# Nanobody side chains at the surface of a putative pre-16S rRNA nuclease

The target was a putative pre-16S rRNA nuclease from Eubacteriales, possibly just one domain of the protein.

Target sequence: MKIMSVDYGDARTGIAFCDKNEILATAFATINESYQPKLIEKIKEIISSQNPEMIVIGLPRNMDGSYGFRCEKCKQLGEELKKEIDIPVEYEDERLTTVIAHDILSNNNVKGKKRKANVDAVSAVVILQSFIDKRKSN

Starting nanobody (VHH): QVQLVESGGGLVQAGGSLRLSCAASGSLENILYMGWYRQAPGKQRELVAAIFRGGLTIYADSVKGRFTLSRDNAKNTVYLQMNSLKPEDTAVYYCNVAAERRYWGQGTQVTVSS

The site spanned helical target residues from Arg95 to Asn107 and from Val125 to Ser137, plus loop residues Leu24 and Asn108 to Val110. Numbering runs sequentially along each chain, without an antibody scheme.

Every structure and outcome here was computed, and none was tested experimentally. Each round applied replacements to the nanobody that was the best design so far and was compared with it. Only improvements were carried forward.

## Round 1: L32F and Y33F

CDR1 residues Leu32 and Tyr33 had no dependable contacts, since the starting nanobody could not be placed reliably. With phenylalanine at both positions, predicted binding improved, and the pair was kept. Both rings settled against target Ile100, probably giving that hydrophobic side chain a nonpolar cover.

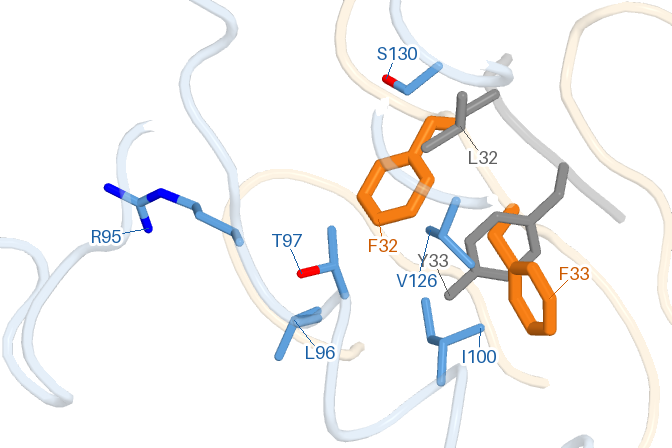
L32F and Y33F near target Leu96, Ile100 and Val126, with old side chains gray, new ones orange and target residues blue. Throughout, dashed lines are the polar contacts of just the one model drawn; the description keeps to bonds found in a majority of the models.

## Round 2: I58S and R102N

In CDR2, Ile58 rested on target Ile104. In CDR3, Arg102 lay against target Leu96 and formed a salt bridge with Asp103. The modelled interaction got much weaker, and no reliable pose remained. Serine offers little hydrophobic surface and asparagine has no charge, so either replacement could have removed an anchor.

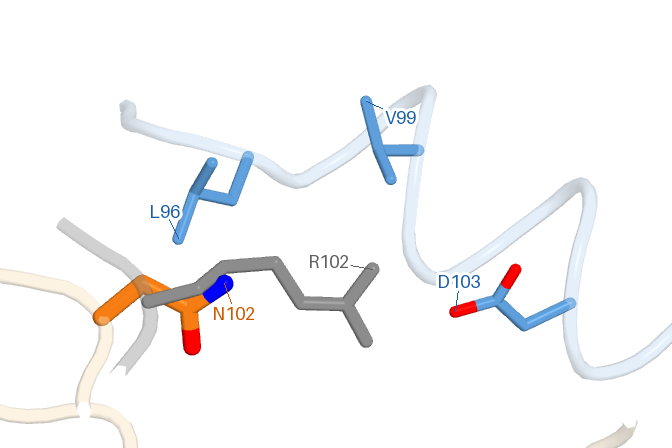
R102N, overlaid on the earlier pose, with target Leu96, Val99 and Asp103.

## Round 3: F52Y, I58P and R101Y

The nanobody's Phe52 sat against target Val126 and Gln129, Ile58 met Ile104, and Arg101 grazed Leu96. This variant underperformed badly in silico and could not be placed with confidence. Proline may have distorted the CDR2 strand, or the hydroxyl at 52 may have been awkward to bury.

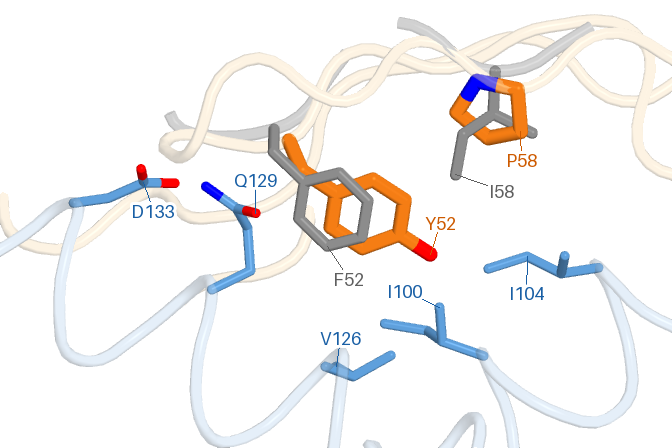
F52Y and I58P, superimposed on the earlier pose, with target Ile104, Val126 and Gln129.

## Round 4: E29G, F33M, E100D and R101E

The nanobody's Glu29 had no lasting contact, Phe33 covered target Ile100, and Arg101 brushed Leu96. Its Glu100 leaned on target Arg95 and made a backbone hydrogen bond there. Predicted binding was essentially unchanged, so none was kept.

Met33 still covered target Ile100, Asp100 retained the backbone bond, and Glu101 lightly touched Arg95 and Leu96. Preserving the main contacts probably explained the tie.

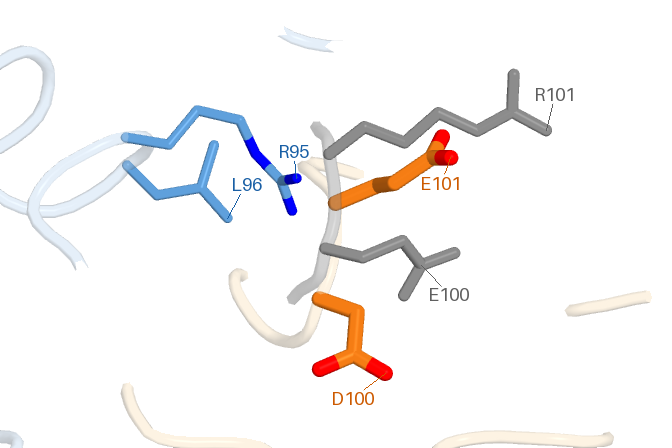
E100D and R101E beside target Arg95 and Leu96.

## Round 5: N30W and F52M

The nanobody's Asn30 made no consistent contact, while Phe52 lay on target Val126 and Gln129. Predicted affinity decreased, and the pose became uncertain. With no dependable contacts to inspect, the cause was unclear.

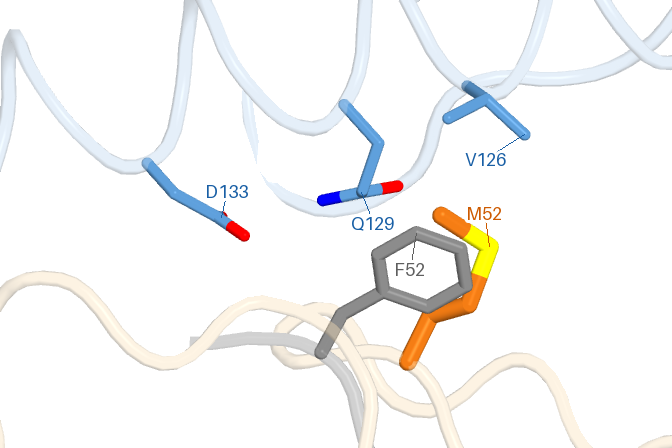
F52M with target Val126, Gln129 and Asp133.

## Round 6: F32Y, L56K and Y59S

The nanobody's Phe32 contacted target Ile100, Leu56 nestled against Leu24 and Gln129, and Tyr59 just reached Asn108. The predicted effect was strongly negative, leaving no trustworthy placement. A charged lysine beside target Leu24 was one plausible cost, as was the added hydroxyl near Ile100.

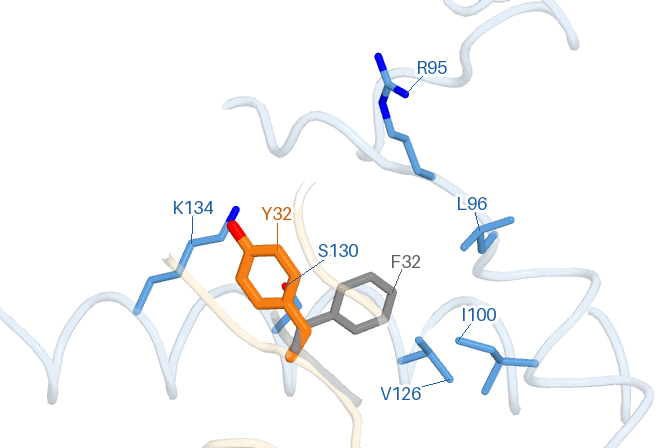
F32Y, laid onto the earlier pose, near target Leu96, Ile100 and Ser130.

## Round 7: F32L, F33R, A98I and A99S

Both CDR1 phenylalanines covered target Ile100. In CDR3, Ala98 skimmed target Leu96 and Ile100, and Ala99 skimmed Arg95 and Leu96. Predicted binding was reduced, with no settled pose. Removing both rings and bringing arginine to a hydrophobic patch may have been responsible.

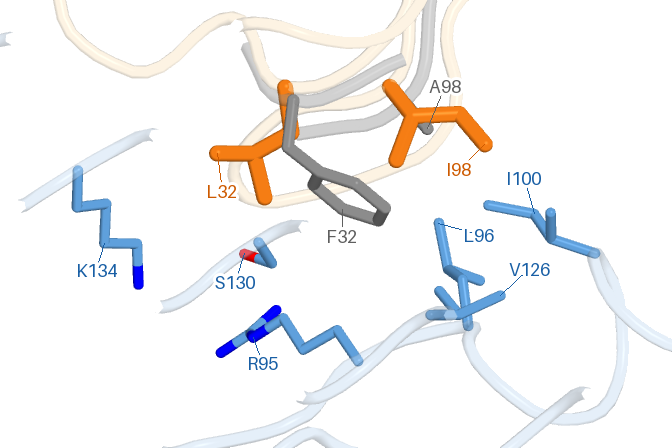
F32L and A98I, overlaid on the earlier pose, near target Leu96 and Ile100.

## Round 8: F52I, A98P and R102L

The nanobody's Phe52 contacted target Val126 and Gln129, Ala98 grazed Leu96 and Ile100, and Arg102 touched Leu96 while pairing with Asp103. Predicted affinity fell sharply, and the placement was unreliable. As in round 2, the charge at 102 was gone, although proline could also have bent CDR3 unfavorably.

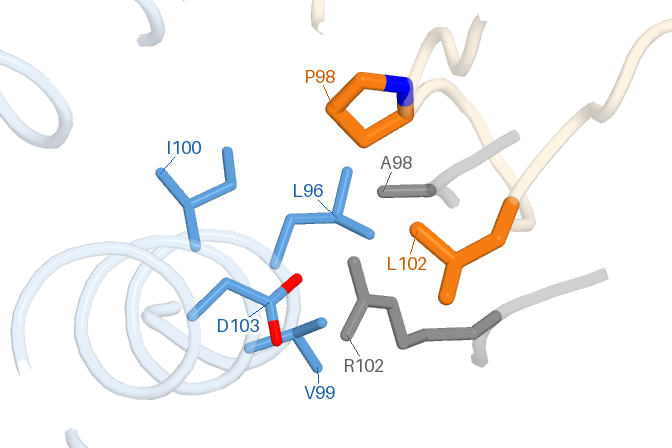
R102L and A98P with target Leu96, Ile100 and Asp103.

## Round 9: I58F and R101E

The nanobody's Ile58 rested on target Ile104, and Arg101 made only glancing contact with Leu96. The pair outperformed the best design so far in silico and was carried forward.

Phe58 stayed on target Ile104, perhaps covering it more fully. Glu101 lightly touched target Arg95 and Leu96, putting a negative charge near a positive one. R101E had been part of the tie in round 4, which hinted at a larger role for the ring without isolating it.

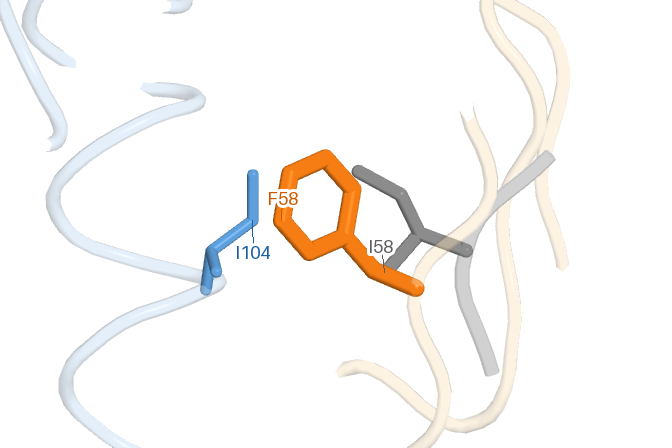
I58F beside target Ile104.

## Round 10: G54A, L56Y, A99P and E100D

The nanobody's Gly54 and Glu100 made backbone hydrogen bonds to target Asp133 and Arg95, respectively. Its Leu56 met target Leu24 and Gln129, and Ala99 brushed Leu96. The modelled interaction weakened greatly and lost its defined pose. The CDR2 turn may have needed glycine's flexibility, though a bulky tyrosine or rigid proline could equally have interfered.

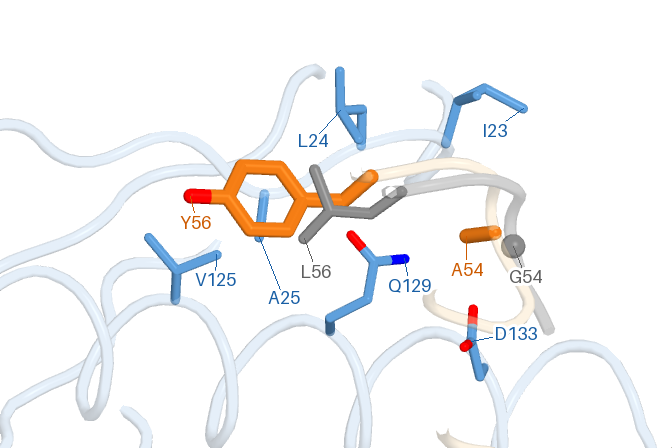
L56Y and G54A near target Leu24, Gln129 and Asp133.

## Round 11: N30W and E100D

The nanobody's Asn30 still had no stable partner, and Glu100 made its backbone bond to target Arg95. The predicted effect was about neutral, and neither was retained. Trp30 found no steady contact, so its ring apparently added little, while Asp100 only grazed target Arg95 and Leu96.

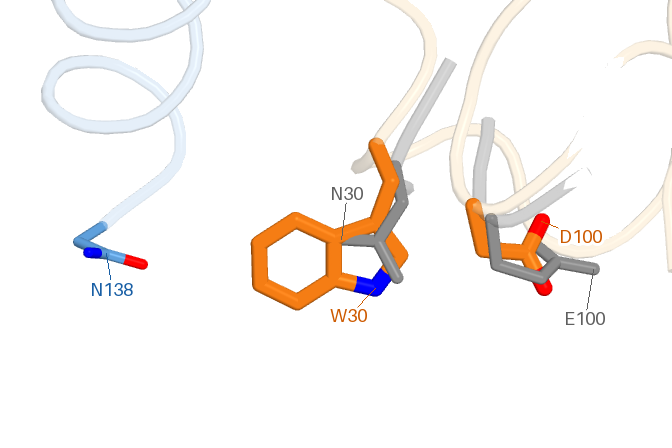
E100D and N30W, with target Asn138.

## Round 12: N30W, F32N and F52M

The nanobody's Asn30 had no regular contact, Phe32 lay against target Leu96, Ile100 and Ser130, and Phe52 met Val126 and Gln129. Predicted affinity increased substantially, and all three were kept.

Trp30 now lay across target Asp133, Lys134 and Ser137. Asn32 hydrogen-bonded to target Ser130, and Met52 contacted Val126, Gln129 and Ser130. The nanobody's Phe33 and Phe58 also reached target Val126.

N30W and F52M had lost together in round 5, so the smaller, polar Asn32 may have let the loops settle against this helix. However, I58F and R101E had also arrived since then, so F32N could not take sole credit.

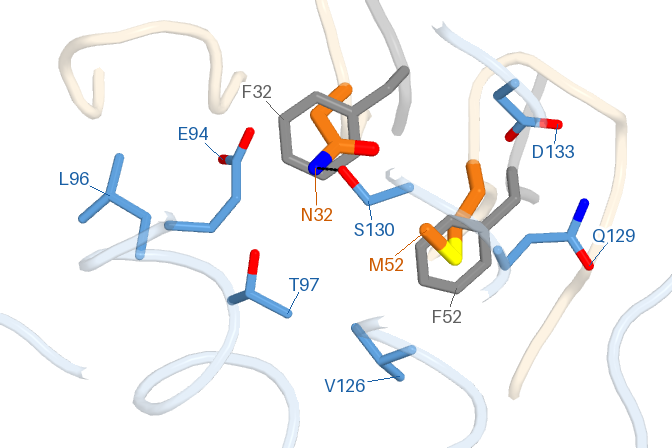
F52M and F32N near target Val126, Gln129 and Ser130.

## Round 13: E29S, R53Y, A98V and E100D

The nanobody's Glu29 had no steady partner, Arg53 skimmed target Asp133 and Ser137, Ala98 skimmed Leu96 and Ile100, and Glu100 made a backbone bond to Arg95. The modelled interaction got stronger, and the set was adopted.

Tyr53 packed against target Asp133 and Ser137, and Val98 against Leu96 and Ile100. Ser29 stayed uninvolved and Asp100 kept the backbone bond, so the firmer packing at 53 and 98 was the likeliest explanation.

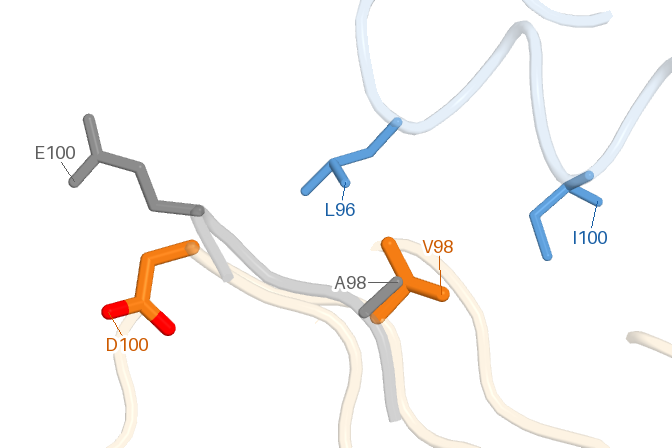
A98V and E100D near target Leu96 and Ile100.

## Round 14: F33L, L56M and F58A

The nanobody's Phe33 covered target Ile100 and Val126, Leu56 met Leu24 and Gln129, and Phe58 spanned Ile104 and Val126. Predicted binding was greatly reduced.

Leu33 and Ala58 both lost target Val126, and Met56 lost Leu24. A salt bridge that the nanobody's Glu101 had by then formed with target Arg95 also disappeared. Thinner hydrophobic coverage probably loosened the interface.

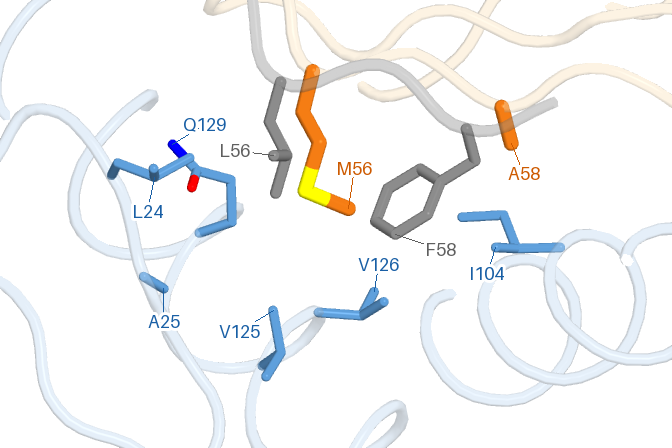
L56M and F58A with target Leu24, Ile104, Val126 and Gln129.

## Round 15: W30S and F33M

The nanobody's Trp30 lay along target Asp133, Lys134 and Ser137, hydrogen-bonding to the last, while Phe33 covered Ile100 and Val126. The predicted effect was large and negative.

Ser30 scarcely reached target Ser137, and Met33 held only Ile100. The nanobody's Tyr53 also lost its packing on target Ser137, and Phe58 on Val126. Methionine at 33 had been tolerated in round 4, which pointed toward the missing tryptophan, but that was before Phe33 reached Val126.

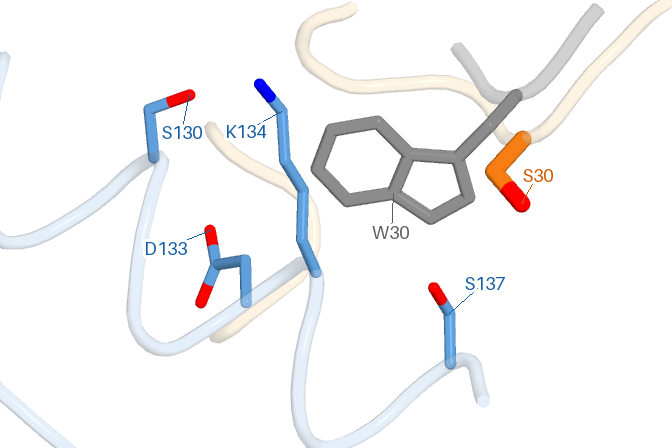
W30S beside target Asp133, Lys134 and Ser137.

## Round 16: Y53Q, Y59R and V98G

The nanobody's Tyr53 rested on target Asp133 and Ser137, Tyr59 brushed Asn108, and Val98 sat against Leu96 and Ile100. In silico, the variant underperformed by a wide margin and had no credible pose. Stripping packing from two separate parts of the site was a likely cause.

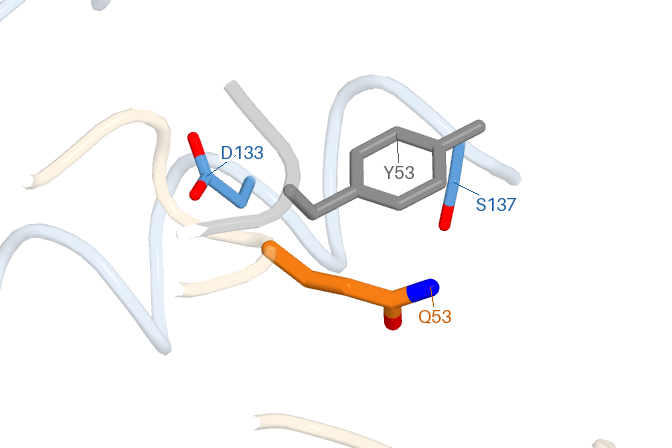
Y53Q, placed on the earlier pose, with target Asp133 and Ser137.

## Round 17: F33L, Y53H and Y59A

The nanobody's Phe33 bridged target Ile100 and Val126, Tyr53 lay on Asp133 and Ser137, and Tyr59 grazed Asn108. Predicted affinity dropped steeply. Leu33 kept only target Ile100, His53 made just light contact with Asp133 and Ser137, and Ala59 had no steady partner. The smaller side chains apparently lacked the reach.

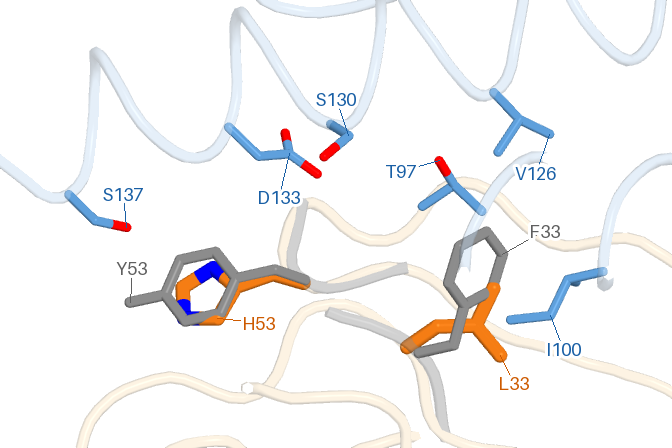
F33L and Y53H near target Ile100, Val126, Asp133 and Ser137.

## Round 18: W30Q, N32Y and A99M

The nanobody's Trp30 covered target Asp133, Lys134 and Ser137 and hydrogen-bonded to Ser137. Its Asn32 bonded to target Ser130, and Ala99 brushed Leu96. The modelled interaction became far weaker.

Gln30 touched only target Ser137, while Tyr32 took over tryptophan's other contacts and gave up the Ser130 bond. Met99 still only brushed target Leu96. The nanobody's Tyr53 gained a backbone bond to target Asp133 but lost its packing on Ser137, and Phe33 lost Val126. One ring seemingly could not do the work of both Trp30 and Asn32.

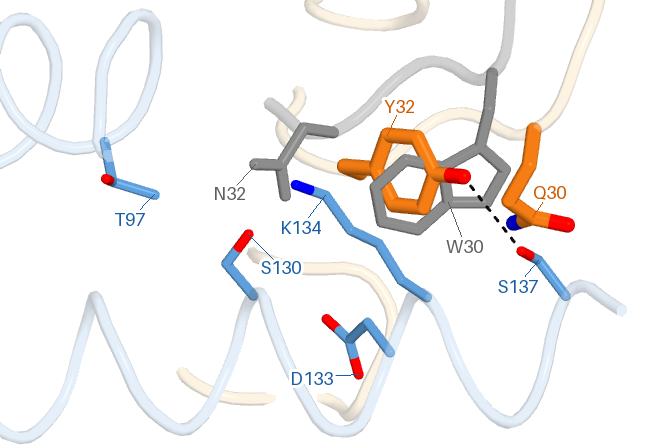
W30Q and N32Y near target Ser130, Asp133, Lys134 and Ser137.

## The final design

The round 13 design was the best overall, with a confidently modelled interface and far better predicted binding than the start. It carried E29S, N30W, L32N, Y33F, F52M, R53Y, I58F, A98V, E100D and R101E.

Final sequence: QVQLVESGGGLVQAGGSLRLSCAASGSLSWINFMGWYRQAPGKQRELVAAIMYGGLTFYADSVKGRFTLSRDNAKNTVYLQMNSLKPEDTAVYYCNVVADERYWGQGTQVTVSS

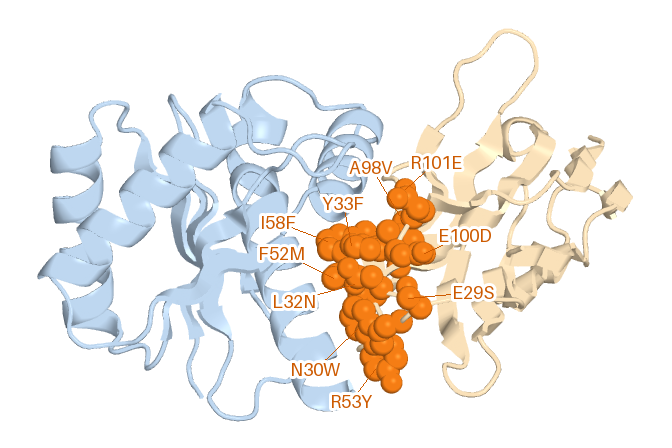
The whole final complex, with the target pale blue, the nanobody pale orange and side chains that differ from the start as orange spheres.

## What this target wants from a binder

Replacements always came in groups, so preferences at single positions remained inferences.

The predictions favored nonpolar cover for target Leu96, Ile100, Ile104 and Val126, supplied by the nanobody's Phe33, Met52, Phe58 and Val98, with Leu56 on target Leu24. Along target Ser130 to Ser137, they favored large rings at nanobody positions 30 and 53, a small hydrogen-bonding asparagine at 32, and Gly54 with its backbone bond to Asp133.

The preferred charges were complementary, with the nanobody's Arg102 facing target Asp103 and Glu101 facing Arg95. Either acidic residue seemed acceptable at nanobody position 100, where the hydrogen bond involved backbone. The untested framework residues also made contacts: Tyr37 with target Asp103, Leu47 with Asp103, Ile104 and Asn107, and Asp61 with Asn108.

The predictions disfavored variants that shrank the final rings, removed the charge at 102, put charges on the hydrophobic contacts at 33 or 56, or introduced proline at 58, 98 or 99.